# Fitting a minibinder to a TonB domain protein

The starting design is a 66-residue minibinder with a helix and three strands, and it has no dependable predicted seat on its target, a TonB C-terminal domain-containing protein from Gluconobacter wancherniae. All structures and outcomes here are computed, with no experiment behind them.

Target: MLLRRTFAFLVMSMFLSAGSAYCAPIVATLDEHHRTRLFFPPAEAVARQDGSAHLACNISEAGTATKCNVTKSSAPDFGLAALQMVMTSHFLPAYDNGKPVASTWEETINFHLFHAPSTMPLLDHSHTIKPRYPLEALRNGTQGSFHVTCTVSIAGAARDCVASDGPDTLRQATLAYFTLARYLPALQNGEPVEAQFHGTLNWSTGKEENNGFE

Starting binder: QIDKETNHYMPESVLLQEMLELSRNLKGKKGIYKLKTKAGNEKATLKYTIKRKKDGKLQLTMEYID

A model of the two together, with the target as the first chain:
Amino acid sequence: MLLRRTFAFLVMSMFLSAGSAYCAPIVATLDEHHRTRLFFPPAEAVARQDGSAHLACNISEAGTATKCNVTKSSAPDFGLAALQMVMTSHFLPAYDNGKPVASTWEETINFHLFHAPSTMPLLDHSHTIKPRYPLEALRNGTQGSFHVTCTVSIAGAARDCVASDGPDTLRQATLAYFTLARYLPALQNGEPVEAQFHGTLNWSTGKEENNGFE
Amino acid sequence: QIDKETNHYMPESVLLQEMLELSRNLKGKKGIYKLKTKAGNEKATLKYTIKRKKDGKLQLTMEYID
Repeated sequence: MLLRRTFAFLVMSMFLSAGSAYCAPIVATLDEHHRTRLFFPPAEAVARQDGSAHLACNISEAGTATKCNVTKSSAPDFGLAALQMVMTSHFLPAYDNGKPVASTWEETINFHLFHAPSTMPLLDHSHTIKPRYPLEALRNGTQGSFHVTCTVSIAGAARDCVASDGPDTLRQATLAYFTLARYLPALQNGEPVEAQFHGTLNWSTGKEENNGFE
Repeated sequence: QIDKETNHYMPESVLLQEMLELSRNLKGKKGIYKLKTKAGNEKATLKYTIKRKKDGKLQLTMEYID
């Protein structure tokens, strides 16, 4: 009883000291407007396996995750995908006394594959040749967005791709990209099935967009 | 210059793909990844470390070193 009361008094004294005049600081938060994309890892997407990763990070006063650890994950791939997103994202830093300060940030990142029974193929980024900006379009500052549909075989190959209207050089580059891409085939009851892929590709010079971390 | 979709896929996809490949092939290794601007200039250096803990689980750490 005496030791417990003594400990509680010391804890109360620490909490009731002049330090209590500082109020709880605003904590560091992920800036959803300047967050990089969270990628679902390909192996777990094929297995239709949702997951999570818990991160502990140091956030600088400038809003950068300077160091992160994966403290728990349902699989290593989710830890890597979470690290890639968090380390390249912007944070709103913690504030103390109206000044930004370095702090720690801990969160669980949840990975949800599309929840409805998916008959939709997924683009396999790990086995797909990256698109290149056509030189003439880049030189001229030509930009555009395209919706694409392709029929994806059970082997993960596309055919019969169709792109929405737009600048023809970019439209042809878009068709070439999705036609040559590799896909994870749609699954029905765990079995590969032929299905239509629906995707979007945006071509931008990037001067109106986020920093070079994305 | 790199478009938004290309920039979005290439930088993030390349880094994640390299980390995934390294983790499968070289478990318990370190990697260095150099982030670049749209003009290809080096902007920052990331160090990632894959370490096997005593309980057999992997510890994954990433840190800016520049």

Every mutation is in the binder, and each mutant is built on and compared with the best version so far, the working design.

## The opening loop and the strands

Could leucine 46 to glycine, with leucine 58 to serine, give the binder a tighter hold? No, the predicted hold is looser. Neither version docks reliably, so contacts cannot explain the cost of these mutations in strands 2 and 3.

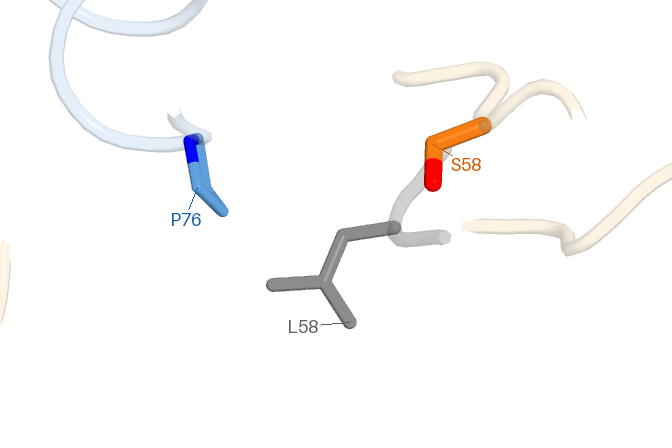
Leucine 58 to serine, with the old side chain gray, the new one orange and the target's Pro76 blue. Each close-up shows one of several predicted models, with close polar atoms joined by dashes; only those that persist from model to model count as bonds in the text.

Is it true that lysine 4 to methionine, with glutamate 63 to aspartate, makes binding poorer? Yes, in the prediction. These loop and strand 3 mutations leave the binder without a settled position to interpret.

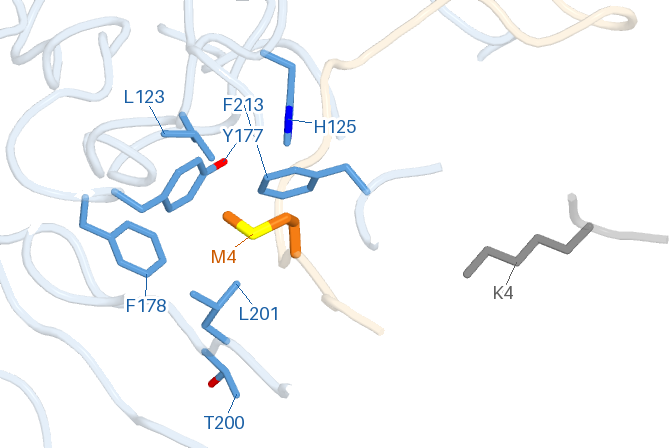
Lysine 4 to methionine, with the target's His125, Tyr177 and Phe178.

Does the binder become less sticky with lysine 4 to histidine and methionine 10 to tyrosine? Yes, it is computed to be less sticky. Both lie in the opening loop, and their partners remain uncertain.

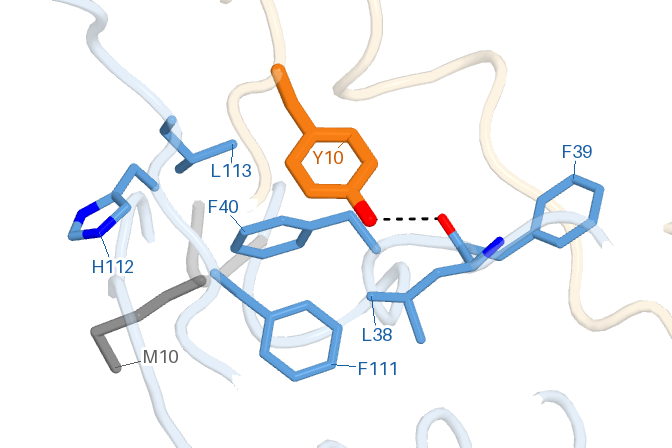
Methionine 10 to tyrosine, with the target's Phe39, Phe40 and Phe111.

Might tyrosine 9 to phenylalanine, with glutamate 63 to aspartate, make a weaker binder? Yes, a weaker one is predicted. The loop loses a hydroxyl and strand 3 gets a shorter acid, but no trustworthy contacts show why this hurts. The start remains the working design.

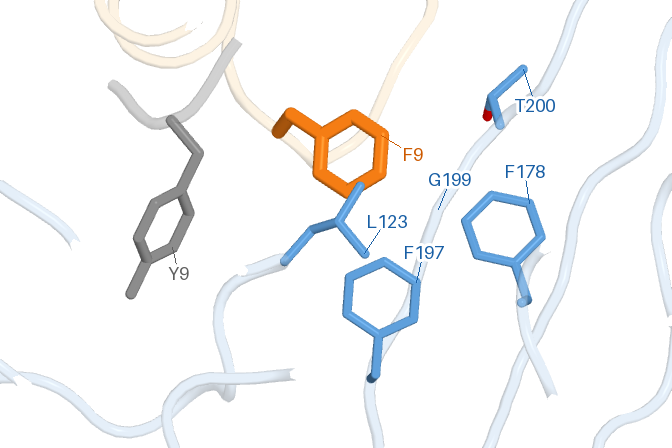
Tyrosine 9 to phenylalanine, with the target's Leu123, Phe178 and Phe197.

## Strand 3 and the helix

What is the verdict on tyrosine 64 to arginine: tighter, looser or the same? Far tighter, as modelled, and this becomes the working design. The binder now has a definite seat, where its Arg64, in strand 3, rests against the target's Thr66 and hydrogen-bonds to it backbone to backbone, as paired strands do. Tyrosine has the same backbone, so the likely advantage is a flexible, polar side chain that better suits this spot.

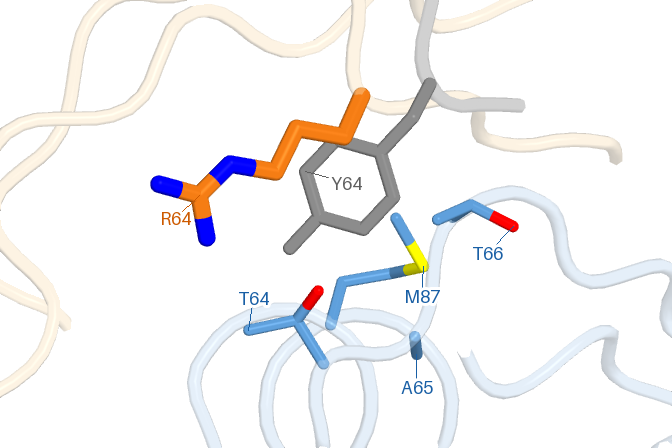
Tyrosine 64 to arginine, with the target's Thr64, Ala65, Thr66 and Met87.

Could valine 14 to glutamate tighten the hold? No, the predicted hold is far looser. The binder's helical Val14 lies against the target's His198, whereas glutamate finds no lasting partner. The binder shifts, and its Glu12 leaves the target's Thr88. This site probably prefers a compact, nonpolar group.

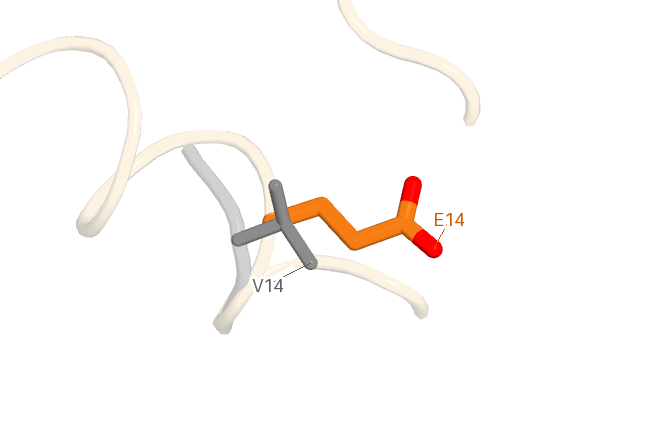
Valine 14 to glutamate, with no target residue near enough to draw.

Is it true that methionine 62 to leucine gives poorer binding? Yes, far poorer by computation. The binder's Met62 pairs its backbone with the target's Cys68 and nestles against the target's Leu83 and Met87. With leucine, reliable docking disappears. Both side chains are hydrophobic, so methionine's reach and unbranched shape seem to matter.

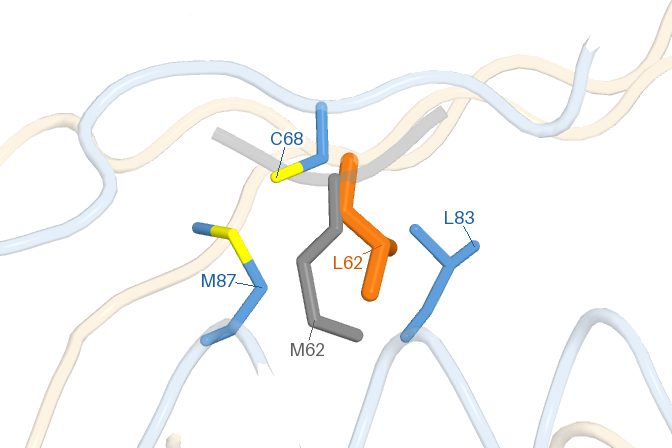
Methionine 62 to leucine, with the target's Cys68, Leu83 and Met87.

## Around strand 2

Does the binder become less sticky with glutamate 12 to proline and alanine 44 to phenylalanine? No, it is predicted to be stickier, and both mutations join the working design. The binder's Glu12 touches the target's Thr36 and Thr88. Proline keeps Thr36, while the new Phe44 in strand 2 reaches Thr88, where alanine has no steady contact. The binder's Glu42 gains a hydrogen bond to the target's His90, and its Thr61 trades a hydrogen bond with the target's Asn69 for packing. Proline often suits the start of a helix, but neither mutation can be credited alone.

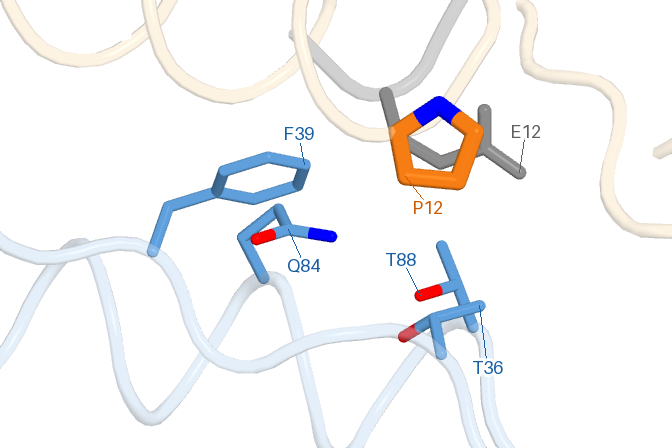
Glutamate 12 to proline, with the target's Thr36, Phe39, Gln84 and Thr88.

Might glutamate 42 to aspartate weaken the binder? No, predicted binding is about equivalent, and Glu42 stays. The shorter acid only grazes the target's His90, suggesting that glutamate's hydrogen bond there adds little.

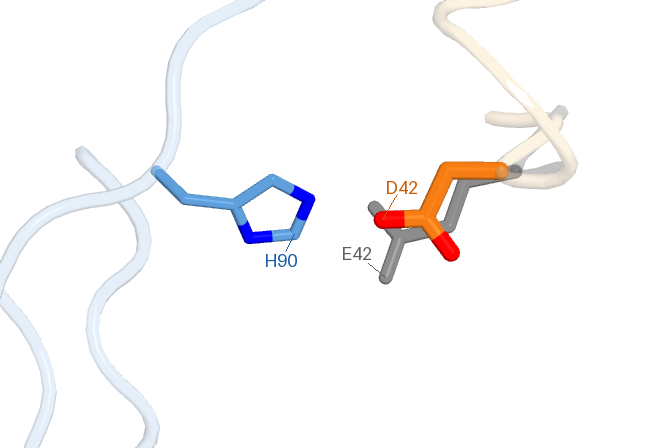
Glutamate 42 to aspartate, with the target's His90.

Is binding tighter, looser or the same with phenylalanine 44 to glutamate and leucine 60 to isoleucine? Much the same, as computed, so neither is kept. Glutamate still meets the target's Thr88. Isoleucine preserves strand 3's backbone bond to the target's Val70 and contact with its Leu80, but gives up packing against Val70 and Gly79. Both sites appear to have some latitude.

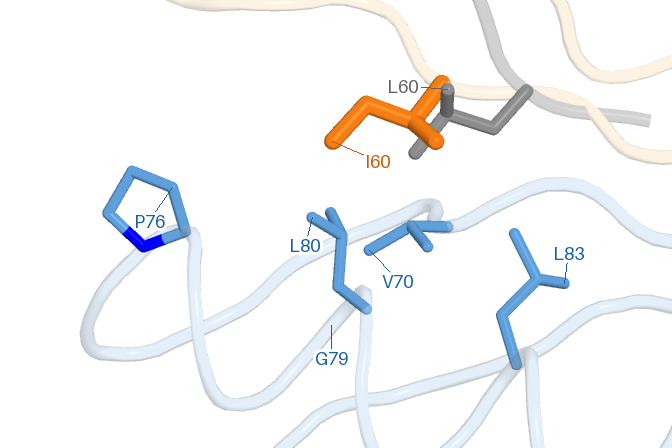
Leucine 60 to isoleucine, with the target's Val70, Gly79 and Leu80.

Could serine 13 to tyrosine, with phenylalanine 44 to serine, tighten the hold? No, the modelled hold stays similar, and the working design stands. Either residue at helix position 13 touches the target's Phe39, while the binder's Ser44 lets go of the target's Thr88. New hydrogen bonds may compensate, running from the binder's Thr61 to the target's Asn69 and from its Arg64 to the target's backbone at Ala65 and Met87.

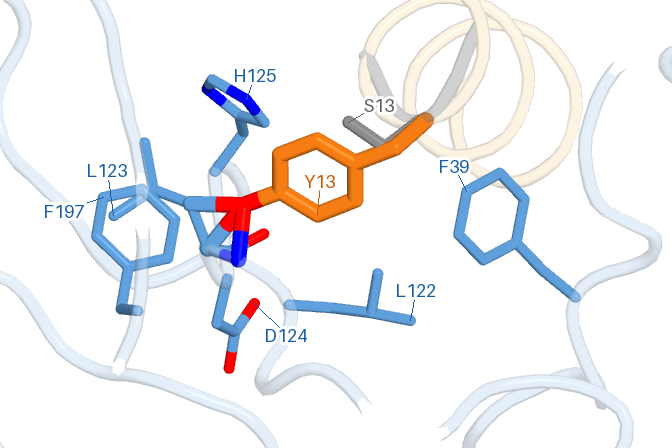
Serine 13 to tyrosine, with the target's Phe39, Leu122 and His125.

## Across the helix and the sheet

Is it true that alanine 39 to glycine, with leucine 46 to valine, makes binding poorer? Yes, it is predicted to be much poorer. The binder's Ala39 in strand 1 and Leu46 in strand 2 lean on the target's Thr88 and Met87 respectively, and the mutant has no clear seat. Smaller side chains may leave gaps, or glycine may loosen the sheet.

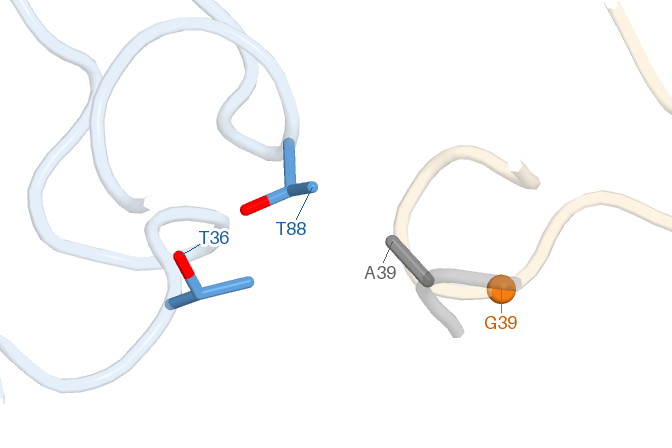
Alanine 39 to glycine, with the target's Thr36 and Thr88.

Does the binder lose stickiness with leucine 16 to glycine and leucine 20 to phenylalanine? Yes, the computed loss is large. The binder's Leu16 sits among the target's Phe39, Leu80, Ala81 and Gln84, while glycine merely brushes Leu80 and Gln84. Phenylalanine keeps position 20's contacts with the target's Asp77 and Leu80, yet the binder shifts. A cavity or a floppier helix could be responsible, though the added ring may contribute.

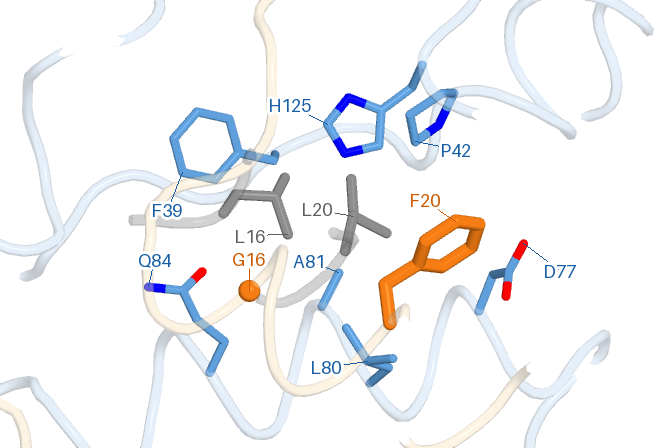
Leucine 16 to glycine and leucine 20 to phenylalanine, with the target's Phe39, Asp77, Leu80 and Gln84.

Might phenylalanine 44 to leucine make a weaker binder? No, just a comparable one in the prediction, so Phe44 stays. Leucine also rests on the target's Thr88, suggesting that an aromatic ring is unnecessary.

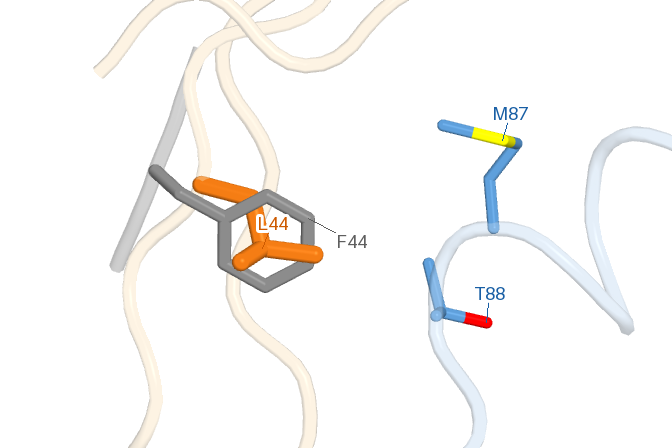
Phenylalanine 44 to leucine, with the target's Met87 and Thr88.

What about leucine 15 to tyrosine with arginine 64 to isoleucine: tighter, looser or the same? Far looser, as modelled. In the working design, Leu15 meets the target's Gln84, and Arg64 lies along the target's Thr64 and Thr66. The mutant no longer docks convincingly. This fits a preference for arginine at position 64, but the bulkier tyrosine could also be at fault.

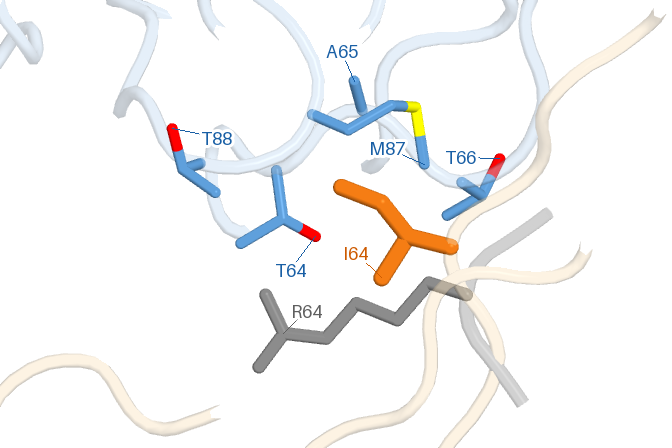
Arginine 64 to isoleucine, with the target's Thr64, Ala65 and Thr66.

Could glutamine 17 to leucine, with tyrosine 48 to leucine, give a tighter hold? Yes, a tighter hold is predicted, and both are kept. In the binder's helix, Gln17 has no regular partner, whereas Leu17 reaches the target's Met120. In strand 2, Tyr48 only skims the target's Leu80, whereas Leu48 fits against it. The binder's Leu60 also gains the target's Pro76, and its Thr61 again hydrogen-bonds to the target's Asn69. Better hydrophobic packing is a plausible reason, though each mutation's share is unknown.

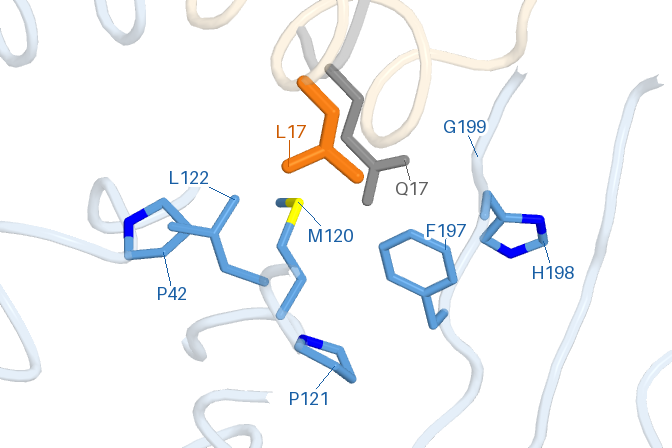
Glutamine 17 to leucine, with the target's Met120, Leu122 and His198.

## What this target wants

That mutant is the best design overall, with far better predicted binding than the start. It carries the new residues Pro12, Leu17, Phe44, Leu48 and Arg64.

Final binder: QIDKETNHYMPPSVLLLEMLELSRNLKGKKGIYKLKTKAGNEKFTLKLTIKRKKDGKLQLTMERID

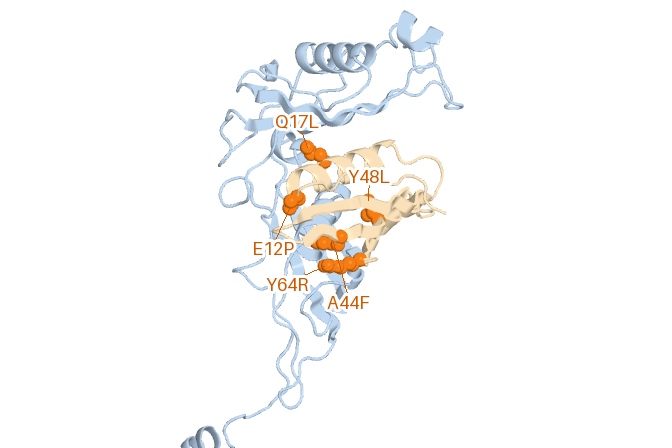
The final complex, with the target pale blue, the binder pale orange and side chains that differ from the start as orange spheres.

The predictions favor a binder strand that pairs with the target's own, with Leu60, Met62 and Arg64 bonding to the target's backbone at Val70, Cys68 and Thr66. Side chains matter along it: methionine does far better than leucine at 62, and arginine far better than tyrosine at 64.

They also favor nonpolar cover for the target's helix around Leu80, Gln84 and Met87, supplied by the binder's Leu15, Leu16, Met19, Leu20, Leu46 and Leu48. The binder's Val14 and Leu17 extend this surface to the target's His198 and Met120.

Binder positions 13, 42 and 44 appear tolerant. The predictions argue against glutamate at 14 and, from paired mutations only, against shrinking Leu16, Ala39 or Leu46.